# Editing a minibinder against an AMP-binding enzyme C-terminal domain

The starting design is a helical minibinder of 87 residues. Its target is an AMP-binding enzyme C-terminal domain-containing protein from Strongyloidea, possibly represented here by just one domain.

Target sequence: MIKVRGWQVNPYEIEEAIKSNVDGVKDCAVVGVKYGSDGHRPKAFVVGDVDKDAVKEFVKEKFISYKHLCAVEIVDDIPKTPSGKIMRTKLAGEVNPYL

Starting binder: GISVREKLETLTEVKNYVRPYARKYSGIKERDLVSAFDAVMRLARRGKLSDRVIEDLLEKADEFKKYGTRQQLLILINKLRYVARNQ

A model of the two together, with the target as the first chain:
């Protein structure tokens, strides 16, 4: 669970909505990233031939505001454990907190 | 727009957050707070709760979460009651 201003955000819910509704998306992971002093905000990593602004706008249209994505990054693959689980902390932790 | 499921999930999250505070403040009954949320949830299930209204309710909940005053809880409750009556 991601916490945004203390509200719970289920990343799976957003991932499934993106994969089901945005053409060109092959895979998707949503993680919480540090956002100033306010805690975390959702960021999406997307595999596919897709416009990152289209992904961001889709989530903005379908979800309540505290679930909106602060950023979308198009990537070649999404790192997963040997059991197939998304390595969310690696995705969140690879980003320099200053950026 | 925001789906009915998303609106119901948001209302439930807010209800669960504020419900324990009902006993903290004079003149607020938990039963009345729960009833106000339940009335708005019925509107949402019928597709009668607009995106703007659910976002406005969230804003009031954010203000209560930030400041935690009796007045802010009453503002939220009164907004819920107004919405329930005026759809």
């Amino acid at each position: 669970m991601i916490k945004v201003r203390g509200w719970q955000v289920n990343p799976y819910e957003i991932e499934e909505a993106i994969k089901s509704n945005v053409d060109g998306v092959k895979d998707c992971a949503v993680v919480g990233v540090k956002y100033g002093s306010d805690g975390h905000r959702p960021k999406a990593f997307v595999v596919g031939d897709v416009d990152k602004d289209a992904v961001k706008e889709f989530v903005k249209e379908k979800f309540i505001s505290y679930k909106h994505l602060c950023a979308v990054e198009i990537v070649d693959d999404i790192p997963k454990t040997p059991s197939g689980k998304i390595m969310r902390t690696k995705l969140a932790g690879e980003v320099n907190p200053y950026l | 727009g925001i789906s009915v499921r998303e609106k119901l999930e948001t209302l439930t999250e807010v209800k669960n957050y504020v419900r324990p505070y009902a006993r903290k403040y004079s003149g607020i009954k938990e039963r009345d707070l729960v009833s106000a949320f339940d009335a708005v949830m019925r509107l949402a299930r019928r597709g009668k709760l607009s995106d703007r209204v659910i976002e406005d309710l969230l804003e009031k909940a954010d203000e209560f979460k930030k400041y935690g005053t009796r007045q802010q809880l009453l503002i939220l409750i009164n907004k819920l009651r107004y919405v329930a009556r005026n759809q």

The binder rests its first and third helices and N-terminal loop on a patch that includes the target's Trp7, on a strand, and Phe63, Ile64 and Tyr66, in a loop and the following helix. The target's Arg5 and Lys67 form salt bridges with acidic binder residues. All structures and binding outcomes here are computed, and none has been measured.

Each trial edits the best design so far, the incumbent, and is compared with it.

## Trial 1: Y17F/K65M

The binder's Tyr17, in helix 1, packs on the target's Trp7, while Lys65, in helix 3, lies against Arg5, Gly6 and Trp7. Predicted binding is reduced. The binder adopts another pose, with Met65 on Phe63 and Ile64 and Phe17 lacking a steady partner. Methionine may prefer that more hydrophobic surface, though this trial cannot separate the edits.

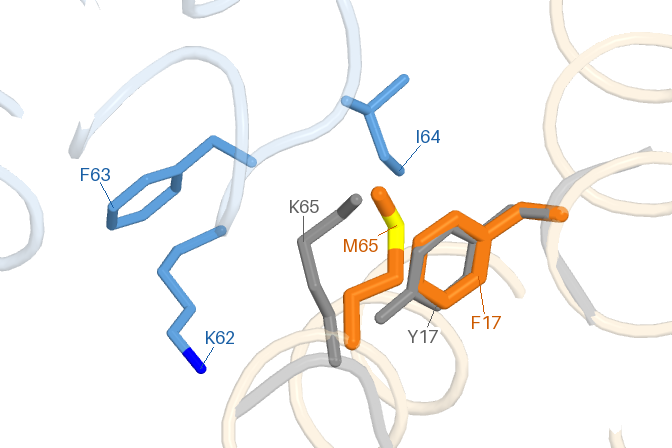
K65M and Y17F near the target's Lys62, Phe63 and Ile64, with old side chains gray, new ones orange and target residues blue. In every panel, a dashed line is a polar contact in that particular model; a bond that most other predictions lack is treated as absent in the text.

## Trial 2: E6Y/L58Y

In helix 1, the binder's Glu6 packs on Phe63, Ile64 and Lys67, hydrogen-bonds to the Ile64 backbone and pairs with Lys67. Leu58, in helix 3, touches Trp7, Ile64 and Tyr66. The modelled interface deteriorates sharply, and no reliable pose emerges. Lost charge pairing and crowding by two large rings are both plausible causes.

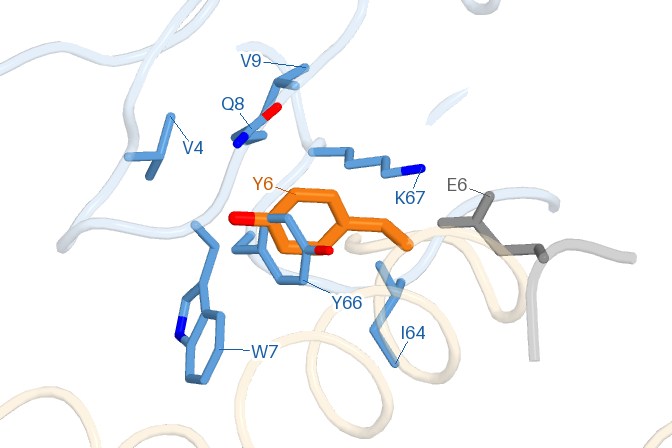
E6Y with target residues including Trp7, Ile64, Tyr66 and Lys67.

## Trial 3: E55Q/A61S

Both positions are in helix 3. Glu55 packs on the target's Ile64 and Ser65 and hydrogen-bonds to the Ser65 side chain and backbone; Ala61 touches Trp7. Predicted binding is essentially unchanged, and the incumbent stays. The pose differs, however: Gln55 packs on Trp7 and Gln8 and bonds to the Gln8 backbone, while Ser61 grazes Ile64. A similar result can thus conceal a different arrangement.

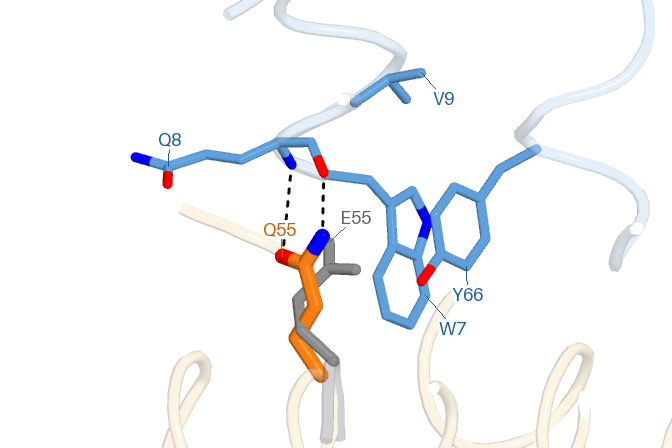
E55Q with the target's Trp7, Gln8, Val9 and Tyr66.

## Trial 4: E55R/L58V

These edits reverse the charge of the binder's Glu55, the partner of Ser65, and shorten Leu58, which spans Trp7, Ile64 and Tyr66. The variant is inferior by the score. Arg55 bonds to the Lys60 backbone instead, and Val58 no longer reaches Trp7. The binder's Ile2 also leaves Phe63 and Ile64, and Glu6 stops packing on Ile64, suggesting that the loosening spreads.

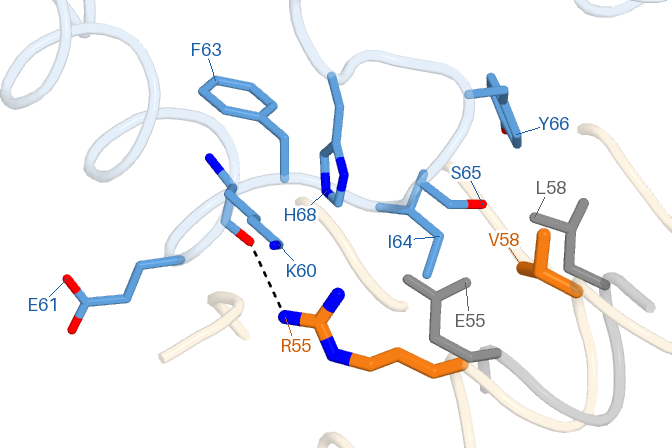
E55R and L58V near the target's Lys60, Ile64, Ser65 and Tyr66.

## Trial 5: I2Y

Ile2, in the binder's N-terminal loop, packs on the target's Phe63 and Ile64. With tyrosine there, predicted binding is improved, and the variant becomes the incumbent. Tyr2 keeps both partners and adds Glu61 and Lys62. Its longer, polar-tipped side chain probably suits a spot where hydrophobic surface meets charged residues.

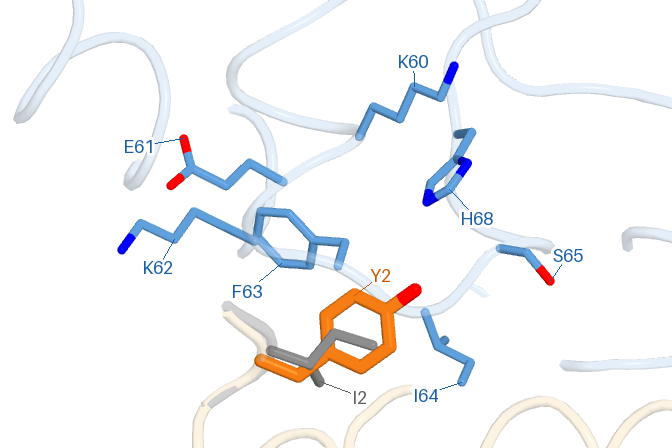
I2Y with the target's Glu61, Lys62, Phe63 and Ile64.

## Trial 6: E9Y/D62M

The binder's Glu9, in helix 1, pairs with Lys67 but lies near the target's like-charged Glu13. Asp62, in helix 3, pairs with Arg5 and hydrogen-bonds to Trp7. The combination is predicted to be strongly deleterious, leaving the binder's placement uncertain. Any relief of repulsion seems to be outweighed by removing two salt bridges.

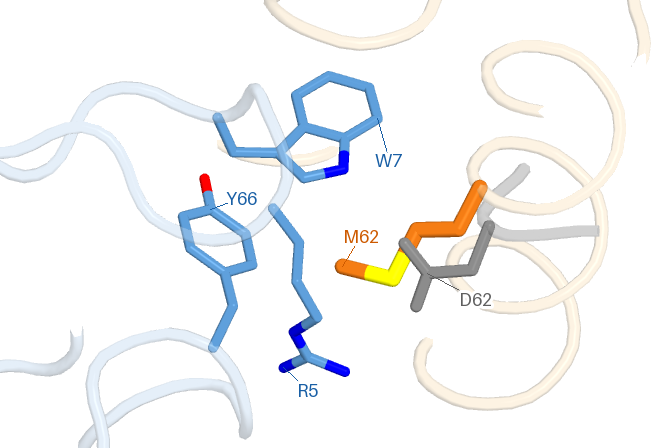
D62M with the target's Arg5, Trp7 and Tyr66.

## Trial 7: E9R/Y17T/L58P

Here the binder exchanges Glu9, which pairs with Lys67; Tyr17, which rests on Trp7; and Leu58, which touches Trp7, Ile64 and Tyr66. Predicted binding is greatly reduced, with no dependable pose. Each edit could contribute: arginine may repel Lys67, threonine offers less packing surface, and proline tends to break helices.

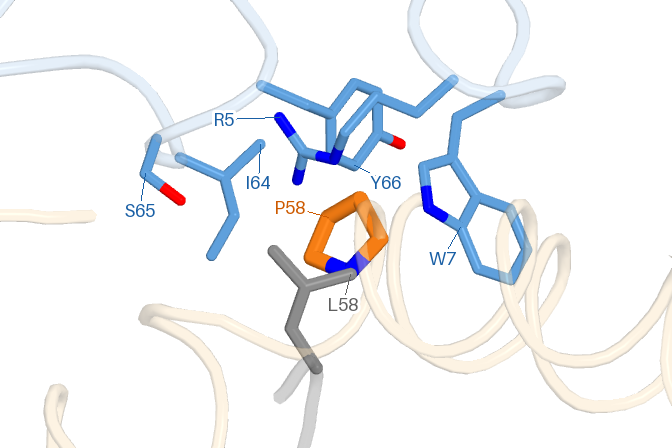
L58P with target residues including Trp7, Ile64 and Tyr66.

## Trial 8: Y2F

This edit removes only the hydroxyl from the binder's Tyr2, which lies along Glu61 through Ile64. By the score, the result is far inferior. Phe2 retains Lys62, Phe63 and Ile64 but loses Glu61. Elsewhere, the binder's Thr10 and Glu55 come off Ile64, and Glu55 loses its bond to the Ser65 backbone. The hydroxyl may help seat the binder, although it shows no hydrogen bond of its own and the size of the effect is not fully explained.

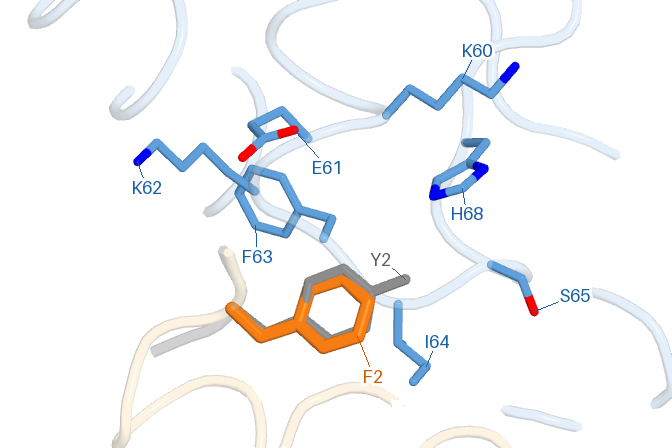
Y2F with the target's Glu61, Lys62, Phe63 and Ile64.

## Trial 9: T10L/L58S

The binder's Thr10, in helix 1, and Leu58 both touch the target's Ile64, with Leu58 also covering Trp7 and Tyr66. The modelled interface deteriorates severely, and no convincing pose remains. Serine probably leaves hydrophobic surface uncovered, which a larger residue on the other helix may be unable to fill.

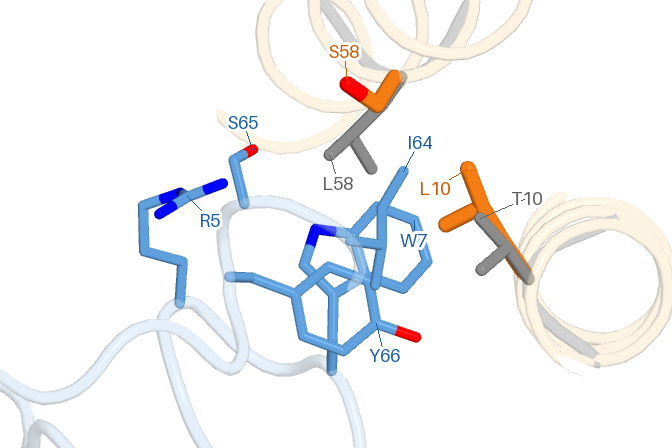
L58S and T10L near the target's Trp7, Ile64 and Tyr66.

## Trial 10: D62N

The binder's Asp62, partner to Arg5 and Trp7, becomes an amide of nearly the same shape. This edit is predicted to be highly deleterious. Asn62 still hydrogen-bonds to Trp7, but the Arg5 salt bridge is gone. That points to the negative charge as the important feature, consistent with the loss when methionine occupies this position in trial 6.

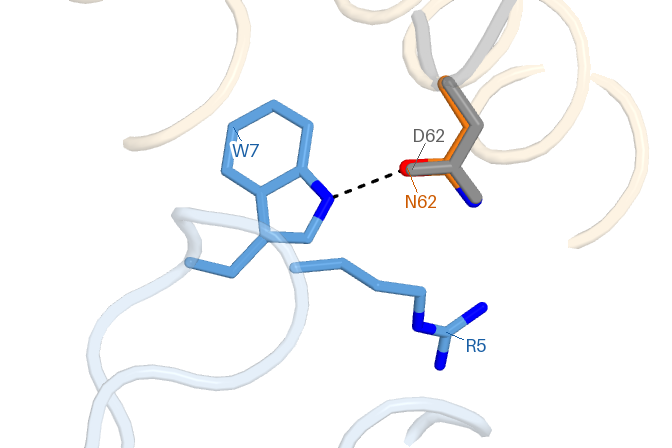
D62N with the target's Arg5 and Trp7.

## Trial 11: T10I/A61F/K65I

Hydrophobic side chains replace the binder's Thr10, which touches Ile64, and Ala61 and Lys65, which both touch Trp7. Predicted binding is much reduced, and the binder cannot be placed with confidence. A phenyl ring may not fit where alanine meets Trp7, but the three edits cannot be disentangled.

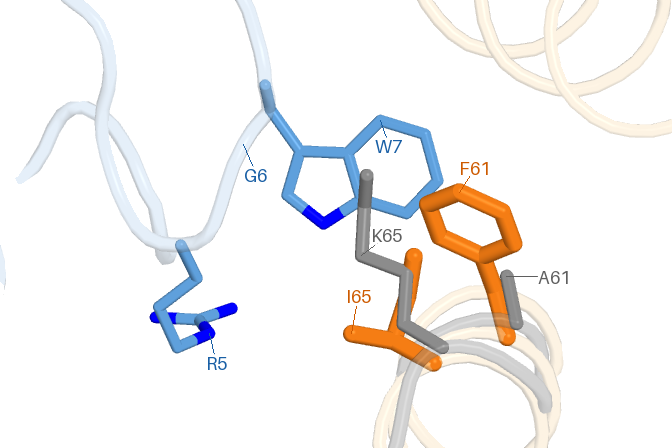
K65I and A61F beside the target's Arg5, Gly6 and Trp7.

## Trial 12: Y17F

The binder's Tyr17, packed on Trp7, now loses its hydroxyl with no accompanying edit. The change is predicted to be neutral, so the incumbent stands. Phe17 packs on Trp7 too, suggesting that the ring is sufficient. It also casts suspicion on K65M in trial 1, although the incumbent has since changed.

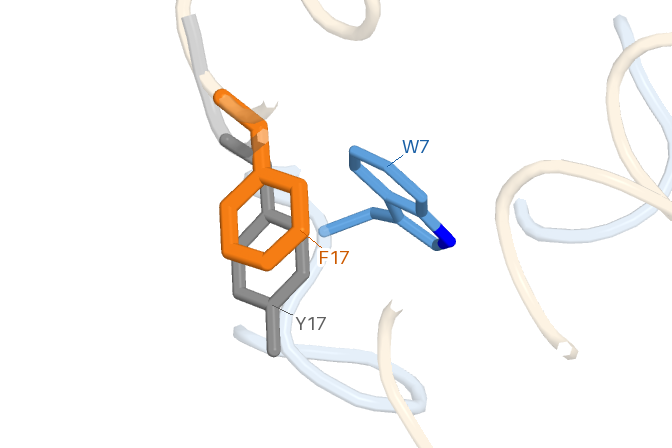
Y17F with the target's Trp7.

## Trial 13: V14I/Y17F

Val14 and Tyr17 sit a turn apart in the binder's first helix, both against Trp7. The modelled interface improves, and both edits are carried forward. Ile14 and Phe17 each pack on Trp7, while the binder's Glu13 loses its hydrogen bond to the Gln8 backbone. Since Y17F alone is neutral, the gain probably comes from isoleucine's extra carbon fitting more closely against the indole, at least alongside Phe17.

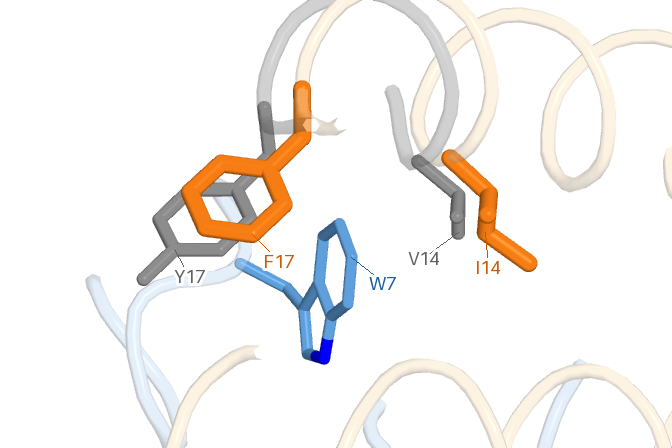
V14I and Y17F with the target's Trp7.

## Trial 14: E55D/L58I

Two conservative edits shorten the binder's Glu55, which bonds to Ser65, and move the branch of Leu58, which touches Trp7, Ile64 and Tyr66. The variant is markedly inferior by the score and has no trustworthy pose. Charge and hydrophobicity are preserved, so reach or shape is the likely problem; both replacements also favor helices less.

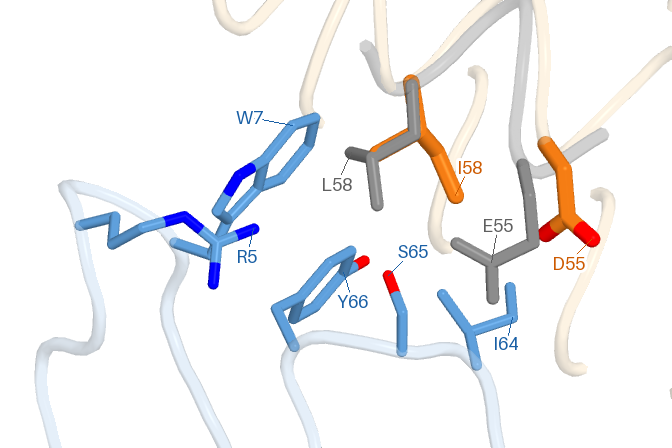
L58I and E55D near the target's Trp7, Ile64, Ser65 and Tyr66.

## Trial 15: Y2L/L58M

The binder's Tyr2 covers Glu61 through Ile64, and Leu58 bridges Trp7, Ile64 and Tyr66. With these replacements, predicted binding is reduced. Met58 keeps the same partners, but Leu2 misses Glu61, and the binder's Ile14 slips off Trp7. Losing Glu61 echoes Y2F, though methionine may share responsibility.

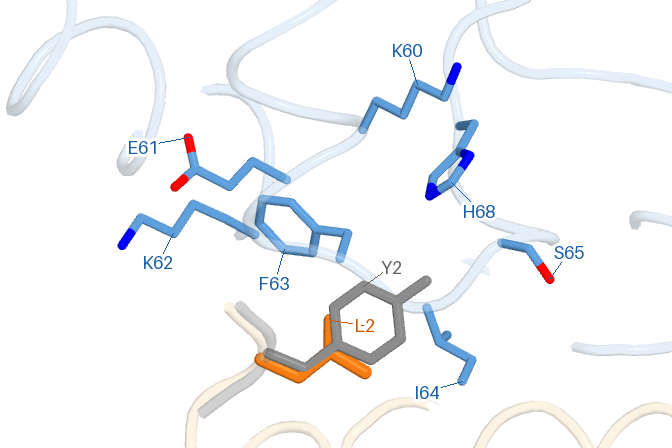
Y2L with the target's Glu61, Lys62, Phe63 and Ile64.

## Trial 16: G1S/E13A/Y67K

The binder's Gly1 has a backbone hydrogen bond to Glu61. Its Glu13, in helix 1, by now only brushes Trp7 and Tyr66, and its Tyr67, in helix 3, has no steady target contact. Together the edits are predicted to be beneficial, and all three enter the incumbent. Ala13 packs on Trp7, Ser1 lightly touches Glu61 and Lys62, and the binder's Lys67 has no lasting partner. A small, helix-favoring alanine may fit Trp7 better than glutamate, but its contribution is not isolated.

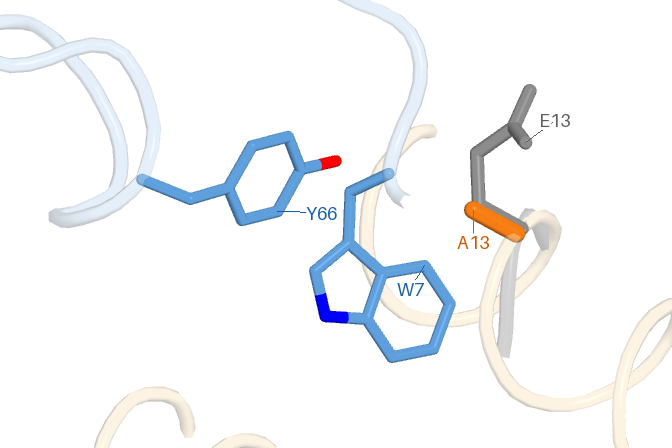
E13A with the target's Trp7 and Tyr66.

## Trial 17: E9D/F17P/L58S

These edits alter the binder's Glu9, paired with the target's Lys67, and Phe17 and Leu58, which both pack on Trp7. The modelled interface deteriorates greatly. The binder shifts to another pose, where Asp9 skims Ser83, Ser58 packs on Thr81, and Pro17 has no steady contact. Removing two hydrophobic partners of Trp7, and possibly distorting helix 1, could explain the move.

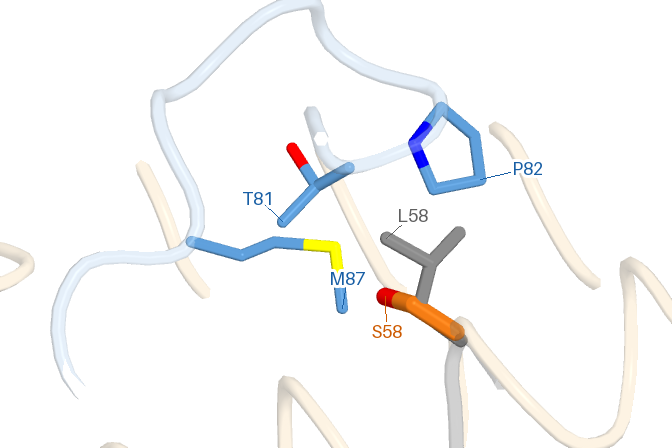
L58S with the target's Thr81, Pro82 and Met87.

## Trial 18: E6D/L58M

The binder's Glu6 engages the target's Phe63, Ile64 and Lys67, while Leu58 touches Trp7, Ile64 and Tyr66. The variant is inferior by the score. Asp6 keeps the salt bridge and backbone hydrogen bond but no longer packs on Ile64; Met58 retains its partners. The binder's Tyr2 and Ser3 gain backbone bonds to Glu61 and Lys62, respectively, yet Tyr2 stops packing on Glu61 and Ala13 leaves Trp7. The new bonds apparently do not repay the lost packing.

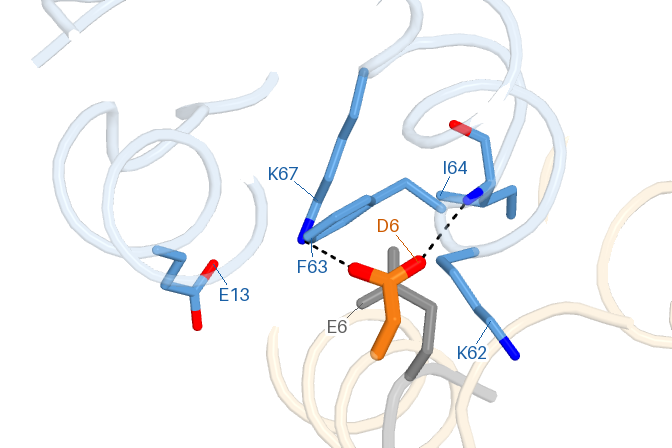
E6D with the target's Glu13, Phe63, Ile64 and Lys67.

## The resulting design

The best design overall comes from trial 16 and carries G1S/I2Y/E13A/V14I/Y17F/Y67K. Its predicted binding is greatly improved over the start, and its interface is modelled with confidence.

Final binder: SYSVREKLETLTAIKNFVRPYARKYSGIKERDLVSAFDAVMRLARRGKLSDRVIEDLLEKADEFKKKGTRQQLLILINKLRYVARNQ

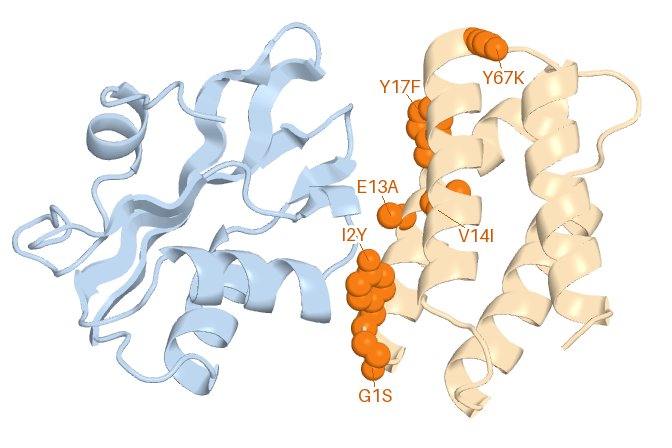
The whole final complex, with the target pale blue, the binder pale orange and side chains that differ from the start as orange spheres.

## What this target wants from a binder

The predictions favor close nonpolar packing on the target's Trp7 and Ile64. Around Trp7, the binder has alanines at 13 and 61, isoleucine at 14, the chain of Lys65, and an aromatic ring at 17, whose hydroxyl appears dispensable. Thr10 and Ile54 cover Ile64. Leu58 links both target residues to Tyr66; every variant replacing it fares worse, though none changes it alone.

At the edges, the clearest preferences are for tyrosine at binder position 2, reaching Glu61, and negatively charged aspartate at 62, facing Arg5. With less direct evidence, the predictions also favor glutamates at 6 and 9 for the target's Lys67, and at 55 for Ser65 in this pose.

They argue against removing those salt bridges, putting proline in the contact helices, and enlarging several interface residues at once. They also warn against assuming that a conservative edit is harmless: one hydroxyl at position 2 or one charge at 62 makes a large difference to predicted binding.